Reshaping a minibinder against DSBA oxidoreductase

A histidine sits between two closely spaced cysteines in DSBA oxidoreductase, in the motif this enzyme family uses for disulfide chemistry. It lies at a site made of loops and helices, the target here for an 87-residue helical minibinder.

Target: MSGDPTRSDVSQLVVPVTEDDHRQGPDDAAVTLVEYGDYQCSHCGQASPLIKDVQEQFGDDLRFVFRNFPLTSIHKYAQHAAEAAEAAGAQGEEEFWSMHDLLYENQDALDDESLITYAEQLGLDPERFRSDFASHAFEDRIHEQFVGGARSGVNGTPTFYINGERYDGSWSPSPLSTAIQRVLSSSR

Starting binder: MSPEELKREEEKIYKEILPEVLKVIKRLIALDITEAEARRKFIEEAGKIFAKAMKKNEKKKIPEANYQRIDVKAHLLFDALWEKYKN

Co-folded model of the target and the binder:
Amino acid sequence: MSGDPTRSDVSQLVVPVTEDDHRQGPDDAAVTLVEYGDYQCSHCGQASPLIKDVQEQFGDDLRFVFRNFPLTSIHKYAQHAAEAAEAAGAQGEEEFWSMHDLLYENQDALDDESLITYAEQLGLDPERFRSDFASHAFEDRIHEQFVGGARSGVNGTPTFYINGERYDGSWSPSPLSTAIQRVLSSSR
Amino acid sequence: MSPEELKREEEKIYKEILPEVLKVIKRLIALDITEAEARRKFIEEAGKIFAKAMKKNEKKKIPEANYQRIDVKAHLLFDALWEKYKN
Repeated sequence: MSGDPTRSDVSQLVVPVTEDDHRQGPDDAAVTLVEYGDYQCSHCGQASPLIKDVQEQFGDDLRFVFRNFPLTSIHKYAQHAAEAAEAAGAQGEEEFWSMHDLLYENQDALDDESLITYAEQLGLDPERFRSDFASHAFEDRIHEQFVGGARSGVNGTPTFYINGERYDGSWSPSPLSTAIQRVLSSSR
Repeated sequence: MSPEELKREEEKIYKEILPEVLKVIKRLIALDITEAEARRKFIEEAGKIFAKAMKKNEKKKIPEANYQRIDVKAHLLFDALWEKYKN
């Protein structure tokens, strides 16, 4: 096995980031961090606050993008949780991120009744939320994100891409921050 | 468990579920429902078949990362089977 820490079997992100993605930070940031995540995945829940620390550290140099990758065969509620986040997002980008955070903060309560309760807590339009949620309005979007992630080499969650290159290190702040800084320095 | 043993266990799981998954497709395309409804029900039912097979194998102590990879591959297989046999 090669001992070169920069050598990698990294897959390239095959689905480019667009205006349709859920994004935080400037669209023209020098570094884009993409996460493929599952709301029922405990590692994704653990990573969420650490990613916020990284976002604070890099400020306007970093754009963060979240994409759905529900592992539905092993996570009973992951699909519906993703649908709830997208239904919230249909009412506003701020609403998406509020639901996103609430889902990771409450990973032991992701059944449909709980998801509806979170929508109410966030003050979403309840008729619109229930209609979008019950009709599976965002099922195809979530599926496209799943397939695109799998084609990009996602084989578990969370999986991160830094400027399109899969990041295989620890998502804890120091190793991830070092990887982002290296890419940021190289972009000049 | 060795990497070779893990790969063989993964392949056994896929072979075990394939006949049942194909039967689900055949049943659903015969129903008087939309293709979108049939596909949704297929993904749900195929997932339950797979989850049962995974639970049957839990005593083998397959690592969590391997279960995630198995799930990803199974989901891709279900999409491919649906596209091949939906008509």

Every structure and every gain or loss in binding below comes from computation, with no measurement to confirm it. Mutations are always in the binder, and each mutant is built on and compared with the running best, initially the starting design.

R40Q, in the second helix, is predicted to be harmful. It removes a positive charge, but neither version has a reliable modelled position on the target, so contacts cannot explain the result. The starting design stays.

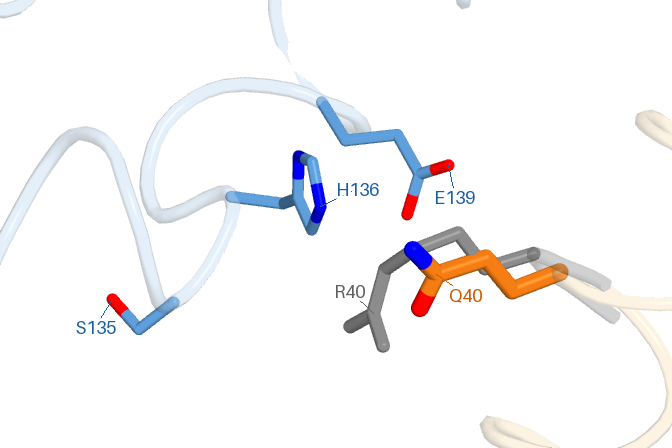
R40Q near target S135, H136 and E139, with the old side chain gray, the new one orange and target residues blue. In every panel, a dashed line is a polar contact in that particular model; the text counts only contacts that most of the models share.

Y67W with Q68H, in the third helix, improves predicted binding and becomes the running best. Where no pose could be trusted before, H68 now rests against target L71 and G156 and hydrogen-bonds to the backbone of target T157. W67 only grazes target I74. The histidine looks the more involved, but the two arrive together and share the credit.

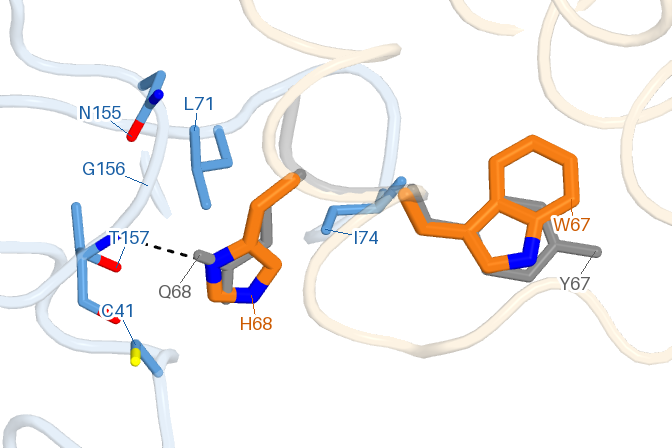
Q68H and Y67W with target L71, I74, G156 and T157.

M54P is strongly favored by the calculation and is carried forward. The methionine at this second-helix position leans on target I74, whereas proline makes no lasting contact. Elsewhere, binder I43 gains target T72 and Q79, and binder K7 reaches target T6. Proline disrupts helical hydrogen bonding and may reseat the helix, since its own contacts explain nothing.

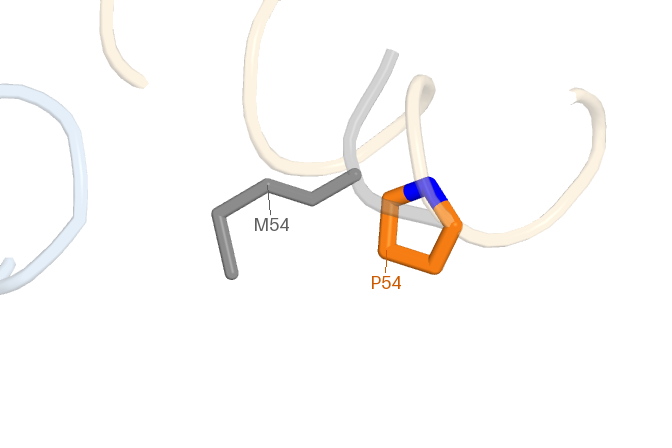
M54P, with the old binder laid onto the new pose and no target residue close enough to draw.

With R40Q and L76M, predicted binding is reduced, and the pair is dropped. Binder R40 forms a salt bridge with target E139, which glutamine turns into a neutral hydrogen bond. In the third helix, M76 extends leucine's contact with target A150 to F146 and V147. Binder R39 picks up salt bridges to target E139 and D140, while contacts with target T6 vanish. The lost charge is a plausible cost, though the mutations are not separated.

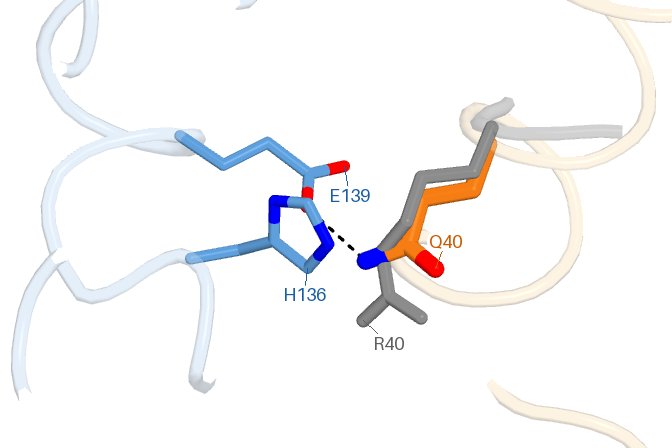
R40Q with target H136 and E139.

The calculation disfavors R39Y, I43M and E64K together, so the running best stands. Y39 lies against target E139 and H143 but lacks arginine's hydrogen bond to H143. M43 keeps isoleucine's partners. In the third helix, K64 gives up glutamate's hydrogen bond to target H75 and only brushes target S42 and H43. Losing these polar links may matter more than the methionine swap.

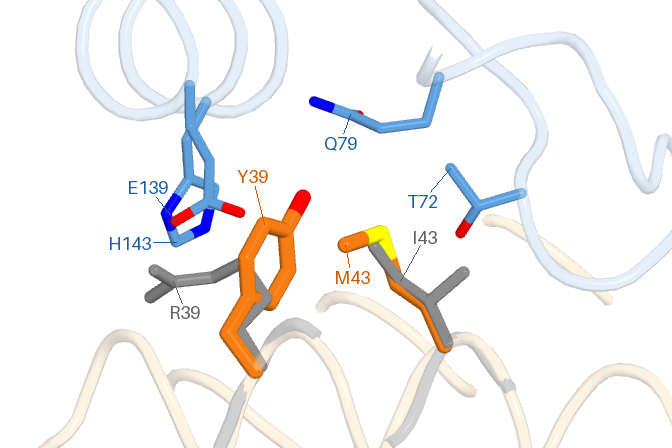
I43M and R39Y with target T72, Q79, E139 and H143.

K59V, H68T and D71Q are predicted to be very harmful and are discarded. Position 59 stays off the target. The shorter T68 loses the hydrogen bond to target T157. Binder D71, in the third helix, accepts hydrogen bonds from the backbone of target T72, S73 and I74; the longer Q71 bonds to target P70, T72 and S73 instead. The pose shifts, and binder I43 and F50 lose contacts, suggesting that new hydrogen bonds are little use if the binder must move to make them.

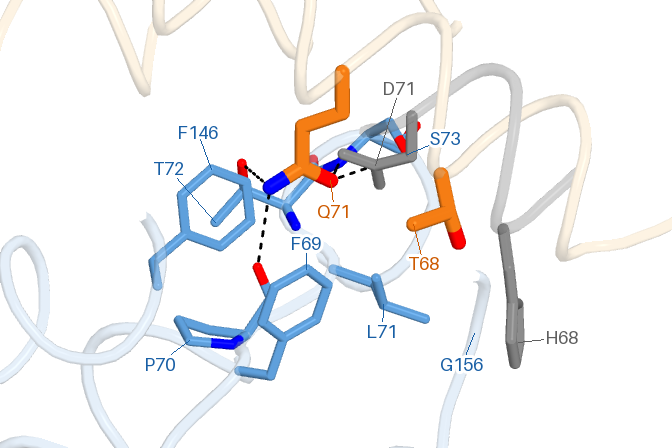
D71Q and H68T with target F69, P70, L71, T72, S73 and F146.

A46L with D79N lowers predicted binding and is not kept. Leucine in the second helix presses on target S73, which alanine only skims. In the third helix, N79 loses aspartate's hydrogen bond to target H143, and binder D71 also lets go of the target I74 backbone. A carboxylate may suit that histidine better than an amide, or the leucine may crowd the loop.

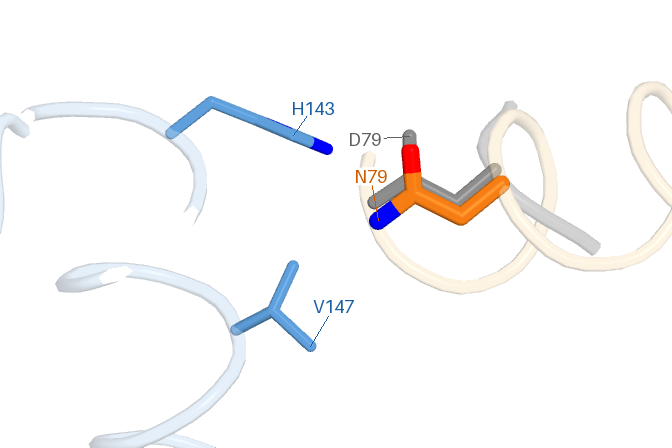
D79N with target H143 and V147.

E20D, P54M and H75Q are predicted to be helpful and make the new running best. Position 20, in the first helix, has no lasting target contact either way. Methionine returns to target I74, so proline is not essential in this setting. In the third helix, H75 hydrogen-bonds to target T72 and S73; Q75 keeps the T72 bond and the contact with target F146, and reaches the backbone of target P70. Binder E64 also gains a hydrogen bond to target S42. This mutant alone cannot apportion the benefit.

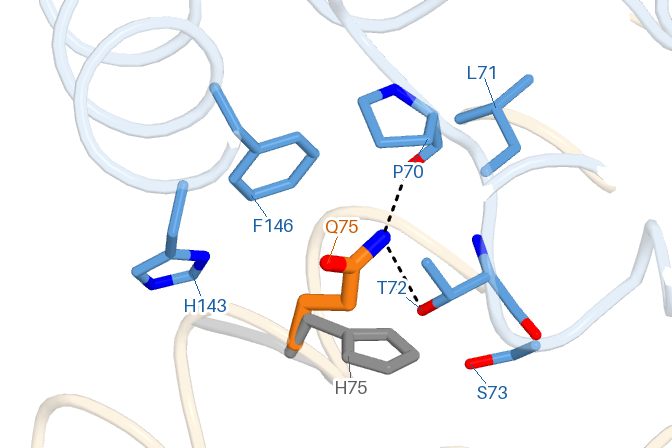
H75Q with target P70, T72, S73 and F146.

Predicted binding falls sharply with H68R and D71I, which are set aside. R68 still hydrogen-bonds to target T157, but no longer to its backbone. I71 touches target S73 and I74 yet has no side-chain oxygen to accept hydrogen bonds, probably leaving the loop's backbone amides without a partner.

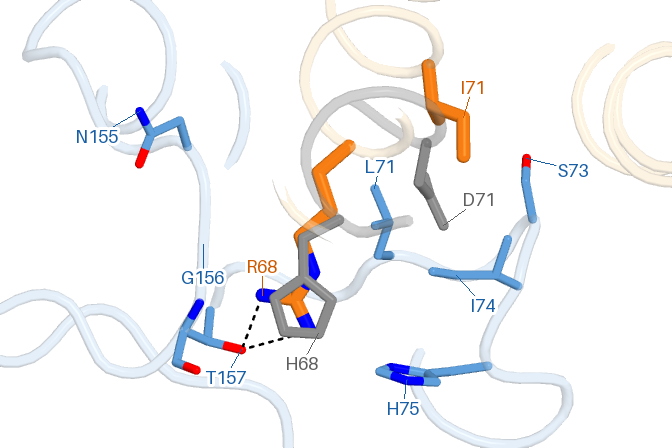
H68R and D71I with target L71, S73, I74 and T157.

Q75H alone is strongly disfavored by the calculation, so glutamine stays. Histidine retains target T72 and F146 but misses the P70 backbone, and binder I43 loses target T72 and Q79. This isolates position 75 as important. Glutamine's flexible amide can probably reach the proline's carbonyl from an angle the rigid ring cannot.

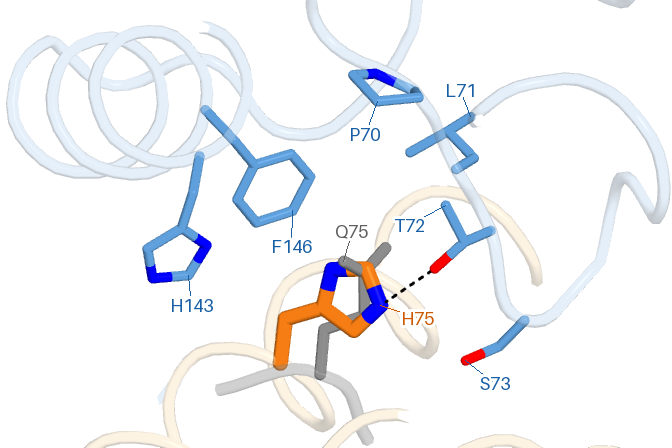
Q75H with target P70, T72 and F146.

I43Q, E64D and H68Q leave predicted binding about unchanged, and the running best remains. Q43 keeps target T72 but not Q79, and D64 loses the hydrogen bonds to target S42 and H43. Binder R69 gains a salt bridge with target D4. Unlike threonine and arginine, Q68 preserves the bond to the target T157 backbone, hinting that this bond matters more than the ring.

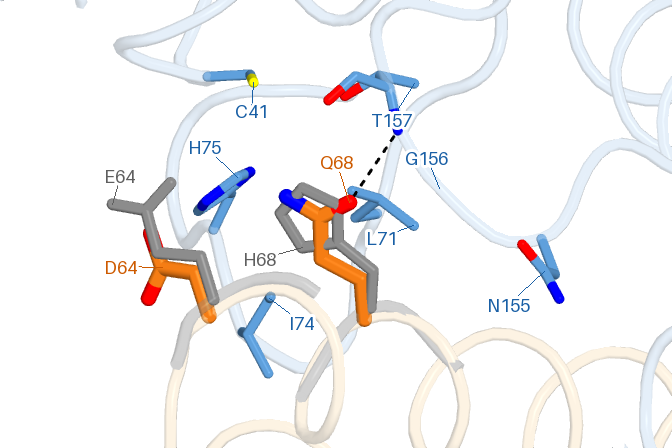
H68Q and E64D with target L71, I74, G156 and T157.

D71S is predicted to be harmless, though it brings no gain and is not adopted. Of aspartate's hydrogen bonds, serine keeps just the one to the target S73 backbone, while binder Q75 adds one to the target T72 backbone. Charge is apparently dispensable here. A short polar side chain may be enough, which fits the poor showing of the glutamine and isoleucine mutants.

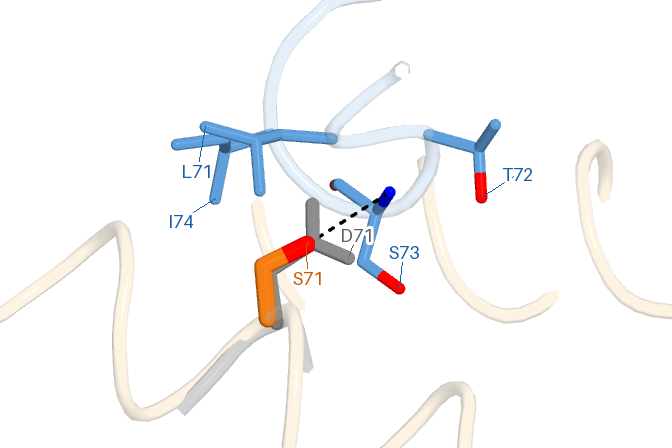
D71S with target L71, T72, S73 and I74.

R39K with V72S greatly reduces predicted binding and goes no further. Lysine keeps the charge but loses hold of target H143. Binder V72, in the third helix, nestles against target F69, F146 and N155; serine loses N155 and offers the aromatic rings a hydroxyl in place of nonpolar bulk. Either change could be responsible.

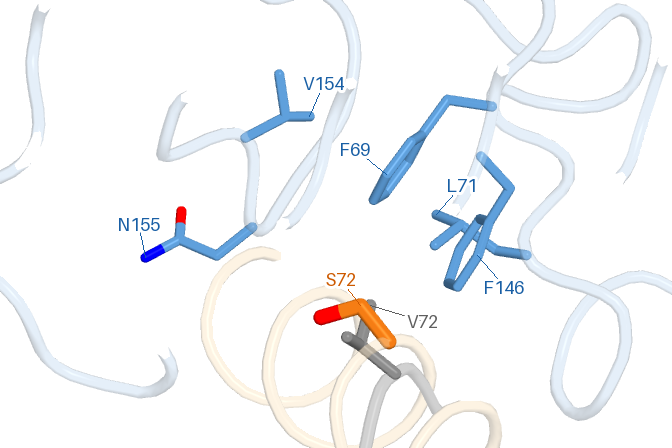
V72S with target F69, F146 and N155.

The calculation is roughly indifferent to I43Q with R69Y, and neither is kept. Q43 again drops target Q79. In the third helix, Y69 retains arginine's contact with target N155, adds a hydrogen bond between their backbones and reaches target R7, which also forms a salt bridge with binder E10. These additions at the rim bring no net benefit.

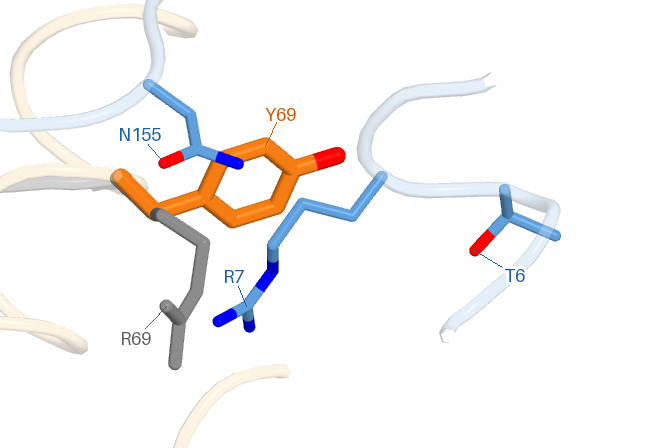
R69Y with target T6, R7 and N155.

E64D by itself makes little difference to predicted binding, so glutamate stays. The shorter acid still hydrogen-bonds to target H43, the histidine between the cysteines, but no longer to S42. That serine bond appears optional.

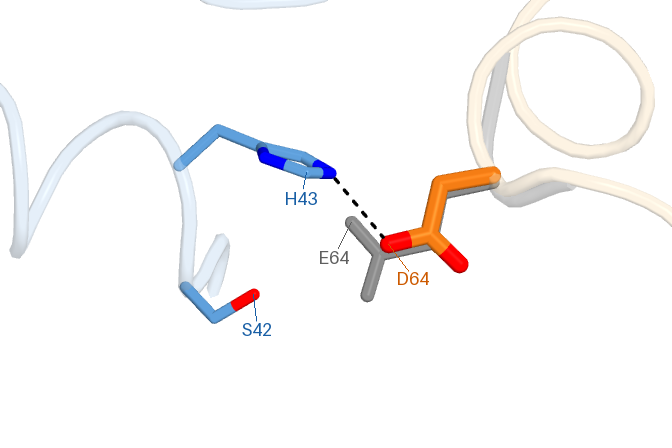
E64D with target S42 and H43.

R39G with H68Y is predicted to be harmful and is left behind. Glycine has no side chain to offer target H143 and tends to loosen helices. Y68 spreads over target L71, I74, H75 and G156 but loses the T157 backbone bond. The broader contact seemingly fails to make up for what the pair gives away.

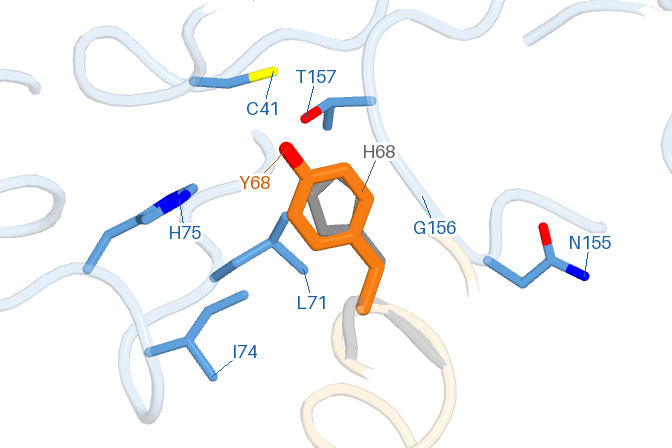
H68Y with target L71, I74, H75, G156 and T157.

For I43V with D79E, predicted binding holds about steady, and the running best is retained. V43 keeps target T72 and loses Q79. Unlike asparagine, E79 preserves the hydrogen bond to target H143, suggesting that either acid can serve, even though binder V72 and L76 slip off target F146.

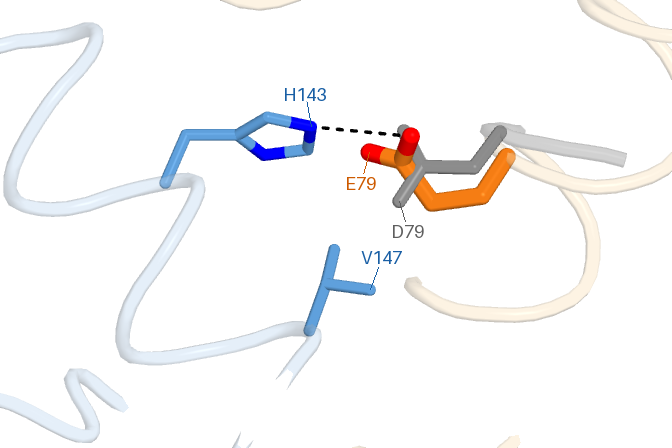
D79E with target H143 and V147.

A36S, V72W and Q75E are heavily disfavored by the calculation and are not carried forward. S36, in the second helix, turns a glancing contact into a hydrogen bond with target D140. The bulky W72 loses target F69. E75 still bonds to target T72 but loses the P70 backbone, as expected of a carboxylate with no hydrogen to give a carbonyl. Both losses are plausible causes.

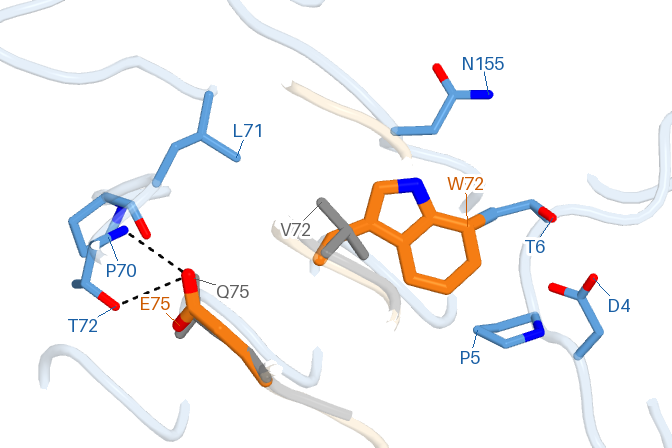
Q75E and V72W with target P70, L71, T72 and N155.

The best design overall is the start plus E20D, Y67W, Q68H and H75Q, with methionine back at 54. Its predicted binding is far better than the start's, and its modelled interface is well defined.

Final binder: MSPEELKREEEKIYKEILPDVLKVIKRLIALDITEAEARRKFIEEAGKIFAKAMKKNEKKKIPEANWHRIDVKAQLLFDALWEKYKN

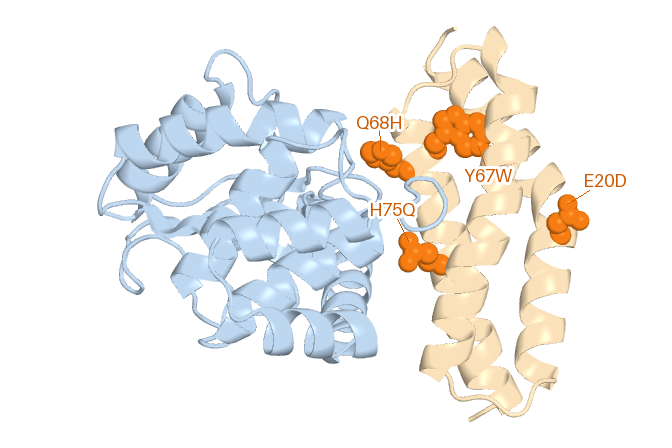
The final complex, with the target pale blue, the binder pale orange and side chains that differ from the start as orange spheres.

The predictions favor a binder whose third helix satisfies the exposed backbone of the target's loops. The firmest preference is glutamine at binder 75, reaching target P70 and T72. Position 71 suits a short polar residue, aspartate or serine, facing the loop around target S73, and 68 suits histidine or glutamine bonded to the target T157 backbone. Around these, the favored design has a compact nonpolar valine at 72 against target F69 and F146, with binder F50, M54 and W67 covering target I74. Along the target's helix, it offers arginine at 39 and an acid at 79 to H143, and arginine at 40 to E139. Binder positions 43, 64 and 69 tolerate some variation.

The clearest thing the predictions warn against is histidine at 75. With less certainty, because they come in combinations, they also disfavor an acid at 75, longer or nonpolar residues at 71, serine or tryptophan at 72, replacing either arginine at 39 or 40, an amide at 79, and anything at 68 that gives up the backbone hydrogen bond.